# Antibody Fv substitutions against a bacterial MoaD/ThiS family protein

Target, a bacterial MoaD/ThiS family protein: MISDHSPLGFLQTLRGKIAMKIEIEFIGFPVIYDLFPEGRHPYSFPGNSIPQLVEDLIVRYGQRLEEALRETGTKRMDPTILVRINGKFISKEEIAGWELGEGDQLTFLKLLAGG

Starting Fv, numbered sequentially along each chain: VH: QVQLTESGPGLVAPSQSLSITCTVSGFSHTFFIIHWVRQPPGKGLEWLVVIIEDDYKIYNSALKSRLSISKDNSKSQVFLKMNSLQTDDTAMYYCARMHYPDYWGQGTTLTVSS VL: DIELTQSPATLSVTPGDSVSLSCRASQSVNKYLHWYQQKSHESPRLLIKYAKYLASGIPSRFSGSGSGTDFTLSINSVETEDFGMYFCQQVRDMPYTFGGGTKLEIK

None of these binders was made or assayed, so every structure and binding effect is a computed prediction.

## Trial 1: heavy histidine 29 to leucine and histidine 99 to glycine, light tyrosine 96 to tryptophan

Heavy His29 (CDR-H1) had no stable contact, heavy His99 (CDR-H3) hydrogen-bonded to the backbone of target Lys110, and light Tyr96 (CDR-L3) lay against target Leu112. Carrying these substitutions, the binder was predicted to bind better than its parent, the starting Fv, and replaced it.

Heavy Leu29 remained uninvolved, heavy Gly99 grazed target Leu112 and Ala113, and light Trp96 covered target Thr80, Leu111 and Leu112. The binder shifted, bringing heavy Phe31 against target Gly28, Tyr33 and Glu38, while heavy His35 and Met98 stopped packing with target Leu112. The larger ring may have suited the leucines, but no substitution was tested separately.

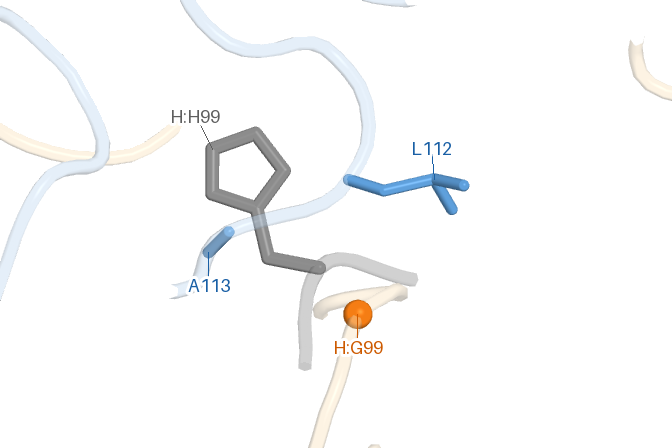
Heavy histidine 99 to glycine near target Leu112 and Ala113, with the old side chain gray, the new residue orange and the target blue. In every panel, a dashed line is a polar contact in that particular model; only those that persist from model to model count as bonds in the text.

## Trial 2: light histidine 34 to lysine

Light His34 (CDR-L1) rested on target Leu112. The mutant was expected to bind far less avidly than the parent. It could not be docked reliably, perhaps because a charge was poorly accommodated beside the leucine.

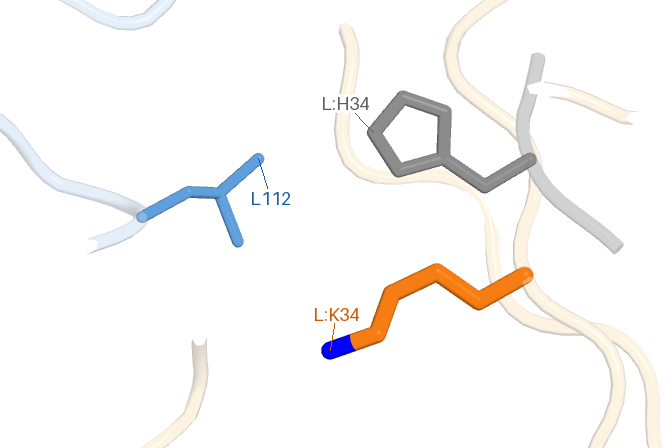
Light histidine 34 to lysine, with target Leu112.

## Trial 3: heavy isoleucine 33 to tryptophan, light tyrosine 50 to asparagine

Heavy Ile33 (CDR-H1) contacted target Leu111, and light Tyr50 (CDR-L2) hydrogen-bonded to target Asp78. Our model estimated that the pair greatly diminished binding. No dependable complex emerged. Tryptophan may have crowded the hydrophobic patch, or asparagine may have fallen short of the aspartate.

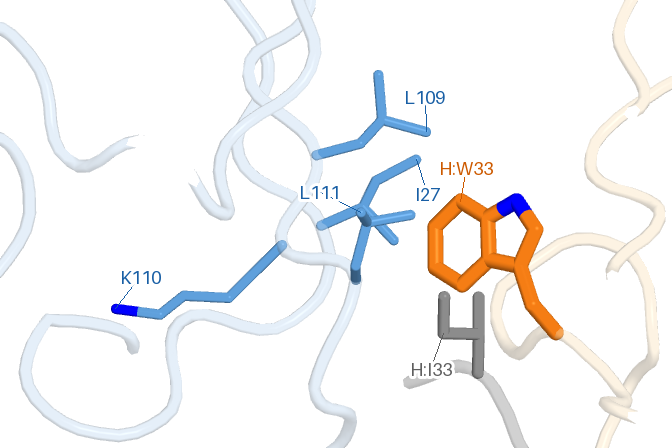
Heavy isoleucine 33 to tryptophan, with target Ile27, Leu109, Lys110 and Leu111.

## Trial 4: light lysine 49 to phenylalanine

Light Lys49, a framework residue, had no lasting contact with the target. Introducing phenylalanine was predicted to lower binding sharply. The binder's placement became uncertain, which the contacts did not explain.

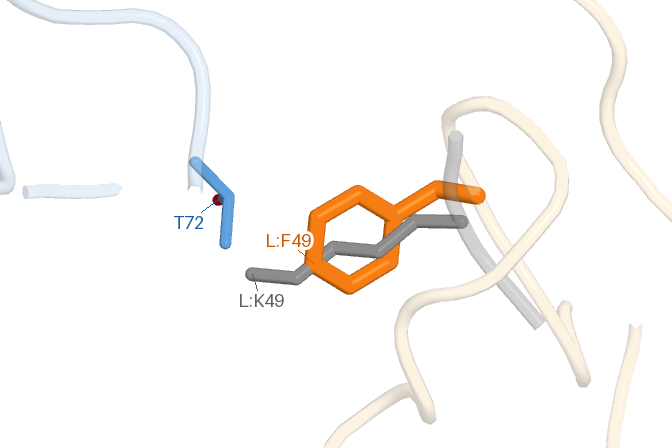
Light lysine 49 to phenylalanine, overlaid on the parent's pose, with target Thr72.

## Trial 5: heavy methionine 98 to phenylalanine, light tyrosine 53 to lysine and valine 91 to serine

Heavy Met98 (CDR-H3) shared a backbone hydrogen bond with target Ala113. Light Tyr53 (CDR-L2) touched target Thr72, and light Val91 (CDR-L3) touched target Thr80 and Leu112. Given these substitutions, predicted binding dropped steeply.

The model found no convincing pose. A rigid ring and a polar serine could each have disturbed the fit around target Leu112, though the loss of light Tyr53 might also have mattered.

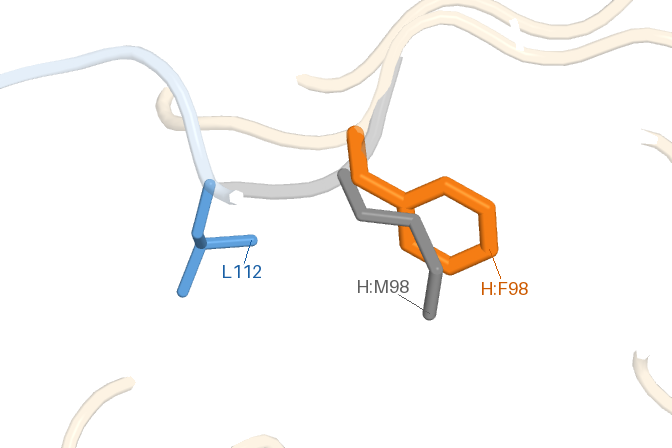
Heavy methionine 98 to phenylalanine, with target Leu112.

## Trial 6: heavy phenylalanine 31 to leucine and glycine 99 to histidine

Heavy Phe31 (CDR-H1) made a backbone hydrogen bond with target Gly28 and nestled against target Phe29, Tyr33 and Glu38. Heavy Gly99 only brushed target Leu112 and Ala113. With both substitutions, the binder was predicted to bind far worse than the parent.

Its pose was unresolved. Leucine may have filled the aromatic site poorly, or the restored histidine may not have fitted the shifted interface.

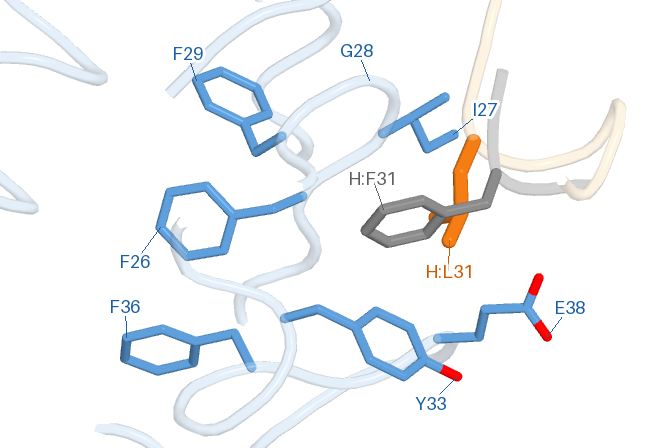
Heavy phenylalanine 31 to leucine, overlaid on the parent's pose, with target Phe26, Ile27, Gly28, Phe29, Tyr33, Phe36 and Glu38.

## Trial 7: heavy tyrosine 56 to aspartate, light tyrosine 53 to aspartate and valine 91 to alanine

Heavy Tyr56 (CDR-H2) leaned on target Phe89, light Tyr53 on target Thr72, and light Val91 on target Thr80 and Leu112. The triple mutant was expected to bind less avidly than the parent.

Heavy Asp56 still touched target Phe89 and formed a salt bridge with target Arg84, but both light positions lost contact. The new charge pair apparently did not make up for the lost packing.

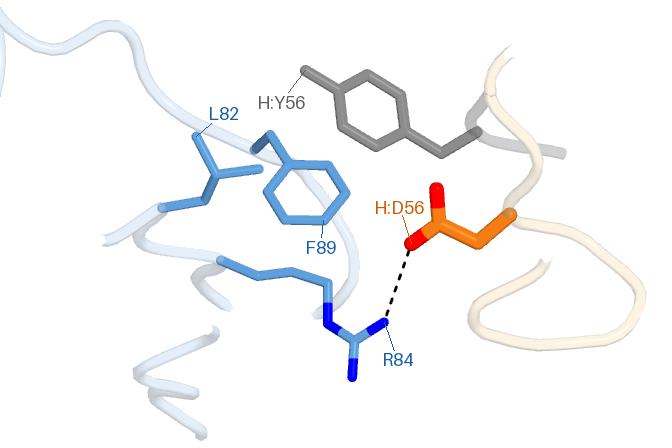
Heavy tyrosine 56 to aspartate, with target Leu82, Arg84 and Phe89.

## Trial 8: heavy threonine 30 to valine

Heavy Thr30 (CDR-H1) hydrogen-bonded to target Glu38. The model estimated that valine diminished binding. The resulting pose was doubtful, but since valine resembles threonine without its hydroxyl, the missing hydrogen bond was the likely cause.

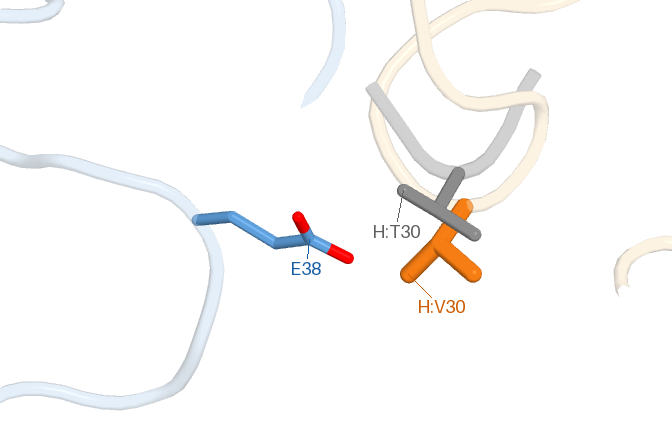
Heavy threonine 30 to valine, with target Glu38.

## Trial 9: heavy phenylalanine 32 to tyrosine

Heavy Phe32 (CDR-H1) sat against target Gly28, Pro30 and Ala113. Introducing tyrosine was predicted to lower binding greatly. No trustworthy pose was obtained. These nonpolar neighbors may have offered the hydroxyl neither room nor a partner.

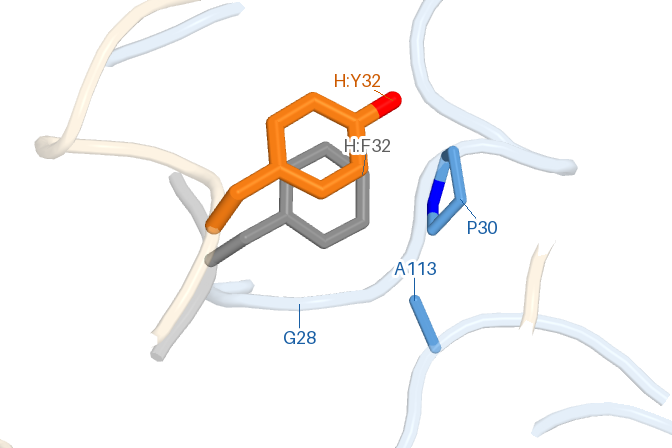
Heavy phenylalanine 32 to tyrosine, with target Gly28, Pro30 and Ala113.

## Trial 10: heavy serine 28 to lysine

Heavy Ser28 (CDR-H1) hydrogen-bonded to target Glu38. With lysine there, predicted binding stayed about level, and the parent was kept. Lysine formed a salt bridge with the same glutamate, seemingly trading one polar interaction for another of similar value.

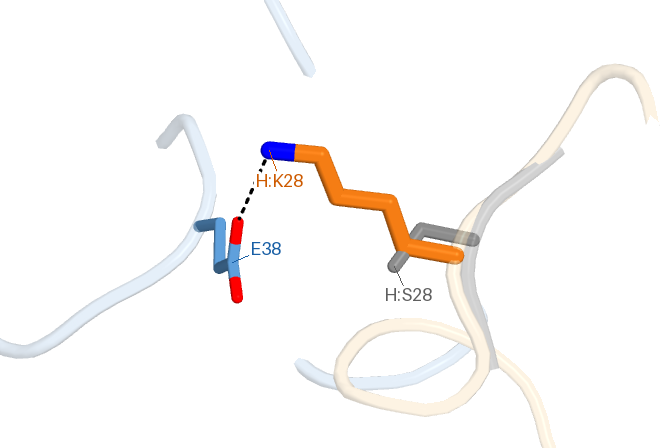
Heavy serine 28 to lysine, with target Glu38.

## Trial 11: heavy tyrosine 56 to leucine, light tyrosine 32 to tryptophan

Heavy Tyr56 contacted target Phe89. Light Tyr32 (CDR-L1) hydrogen-bonded to target Glu71 and lay against it and target Pro79. Carrying both substitutions, the binder was predicted to bind much worse than the parent.

It had no reliable placement. Either the loss of the ring beside target Phe89 or the exchange of a hydroxyl for bulk beside target Glu71 could have been responsible.

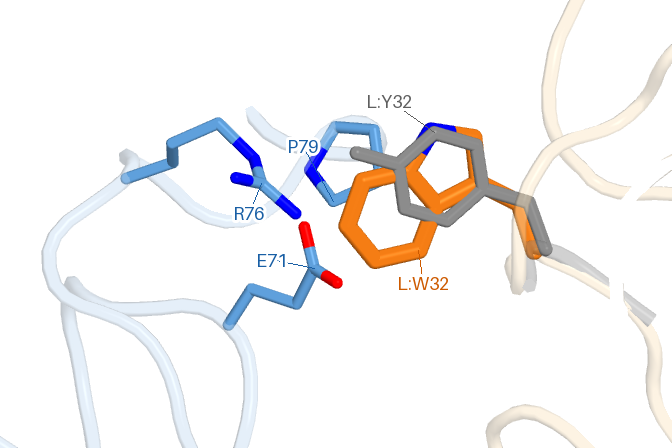
Light tyrosine 32 to tryptophan, overlaid on the parent's pose, with target Glu71, Arg76 and Pro79.

## Trial 12: heavy isoleucine 52 to serine

Heavy Ile52 (CDR-H2) packed among target Phe89, Leu109 and Leu111. The mutant was expected to bind far less avidly than the parent. The model could not settle on a complex, probably because a small polar residue left this hydrophobic patch unfilled.

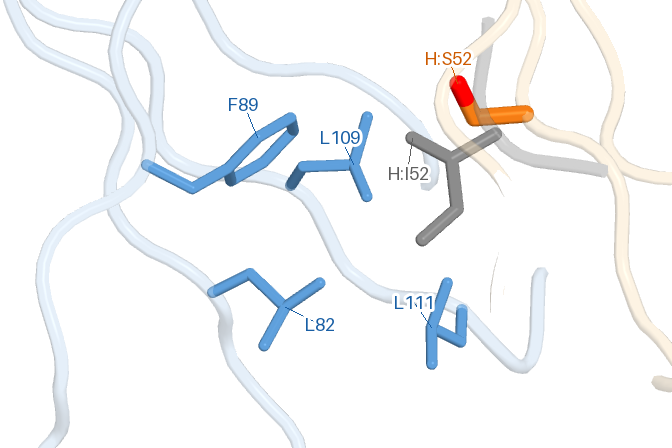
Heavy isoleucine 52 to serine, with target Leu82, Phe89, Leu109 and Leu111.

## Trial 13: light asparagine 30 to serine and methionine 94 to proline

Light Asn30 (CDR-L1) had no persistent contact, and light Met94 (CDR-L3) touched target Leu111. Our model estimated that the pair boosted binding, and this variant became the parent.

Light Ser30 just reached target Glu71, and light Pro94 made no stable contact. Heavy His35 now packed with target Leu111 and Leu112, and heavy Met98 with Leu112, while heavy Ile52 left target Leu109 and light His34 left target Leu112. The gain looked indirect, perhaps from proline stiffening its loop, though neither substitution was tried alone.

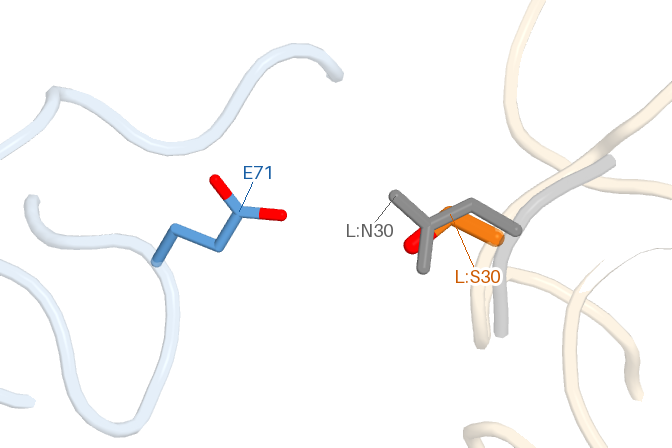
Light asparagine 30 to serine, with the old binder overlaid on the new pose, near target Glu71.

## Trial 14: heavy phenylalanine 31 to tyrosine

Heavy Phe31 touched target Tyr33 and Glu38 and shared a backbone hydrogen bond with target Gly28. Introducing tyrosine was predicted to raise binding, and it was carried forward.

Heavy Tyr31 kept those contacts, added packing with target Phe26, Phe29 and Pro37, and hydrogen-bonded to the backbone of target Phe29 and Phe36. Unlike its counterpart at heavy position 32, this hydroxyl seemed to find partners that anchored the ring.

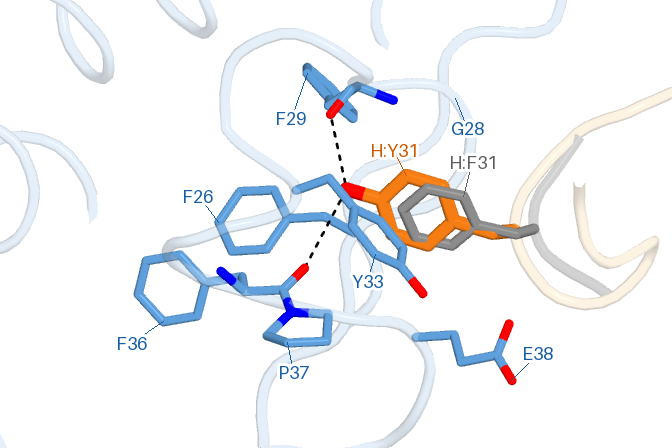
Heavy phenylalanine 31 to tyrosine, with target Phe26, Gly28, Phe29, Tyr33, Phe36, Pro37 and Glu38.

## Trial 15: heavy tyrosine 31 to isoleucine, light lysine 52 to serine and arginine 92 to tyrosine

Heavy Tyr31 held the contacts just described. Light Lys52 (CDR-L2) had no regular contact, and light Arg92 (CDR-L3) skimmed target Thr80. Given these substitutions, predicted binding dropped far below the parent's.

Heavy Ile31 touched only target Pro30 and Tyr33, and light Ser52 remained uninvolved. Light Tyr92 met target Pro79 and Lys92, hydrogen-bonding to the latter through its own backbone. The binder shifted, breaking the bond between heavy Met98 and target Ala113 and bringing heavy Glu53 near the like-charged target Glu25. Losing the ring at heavy 31 was a plausible cause, consistent with trial 6, but neither trial isolated it.

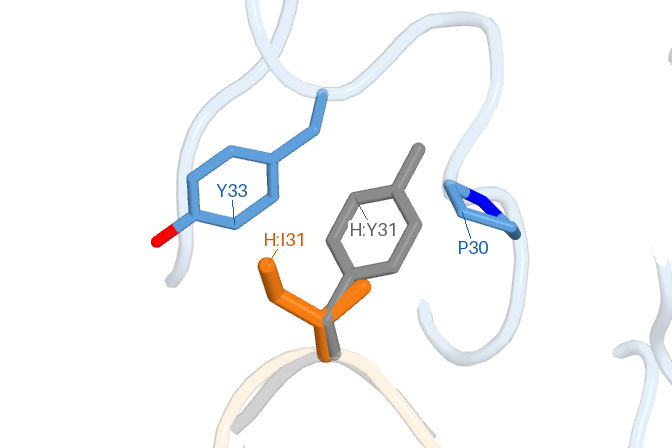
Heavy tyrosine 31 to isoleucine, with the old binder overlaid on the new pose, near target Pro30 and Tyr33.

## Trial 16: heavy proline 101 to glycine

Heavy Pro101 (CDR-H3) had no steady contact with the target. Carrying glycine, the binder was predicted to bind far worse than the parent.

Glycine made no stable contact either, while heavy Tyr100 gained target Pro30 and Gly115, and heavy Ile52 regained target Leu109. These contacts did not explain the decline; proline may have been holding the loop in shape.

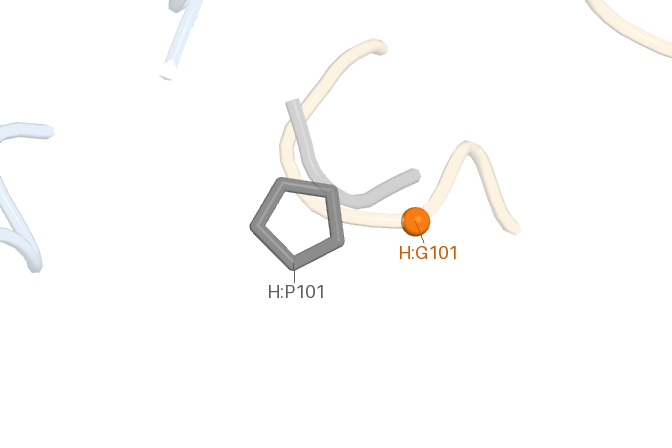
Heavy proline 101 to glycine, with no target residue close enough to draw.

## The resulting design and the target's preferences

The best design came from trial 14 and was predicted to bind far better than the starting Fv, with a confidently modelled interface. It carried heavy Leu29, Tyr31 and Gly99 and light Ser30, Pro94 and Trp96.

Final sequence: VH: QVQLTESGPGLVAPSQSLSITCTVSGFSLTYFIIHWVRQPPGKGLEWLVVIIEDDYKIYNSALKSRLSISKDNSKSQVFLKMNSLQTDDTAMYYCARMGYPDYWGQGTTLTVSS VL: DIELTQSPATLSVTPGDSVSLSCRASQSVSKYLHWYQQKSHESPRLLIKYAKYLASGIPSRFSGSGSGTDFTLSINSVETEDFGMYFCQQVRDPPWTFGGGTKLEIK

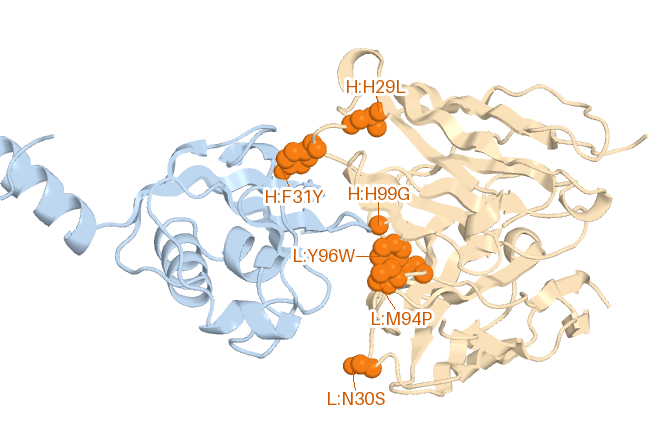
The final complex, with the target pale blue, the binder pale orange and side chains that differ from the start as orange spheres.

The predictions favored nonpolar packing over target Phe89, Leu111 and Leu112, supplied by heavy Ile33, His35, Ile52, Tyr56 and Met98 and light Val91 and Trp96. The backbones of heavy Met98 and Tyr100 held target Ala113. Against the target's stretch from Phe26 to Glu38, the model preferred tyrosine at heavy 31, phenylalanine at heavy 32 and hydrogen-bond donors at heavy 28 and 30 facing target Glu38. Heavy Glu53 paired with target Arg84, light Tyr32 with target Glu71, and light Asp93 with target Lys92.

The predictions disfavored a charge at light 34, a small polar residue at heavy 52 and, less certainly, aliphatic side chains at heavy 31. They also favored keeping light Lys49 and heavy Pro101, although neither steadily touched the target.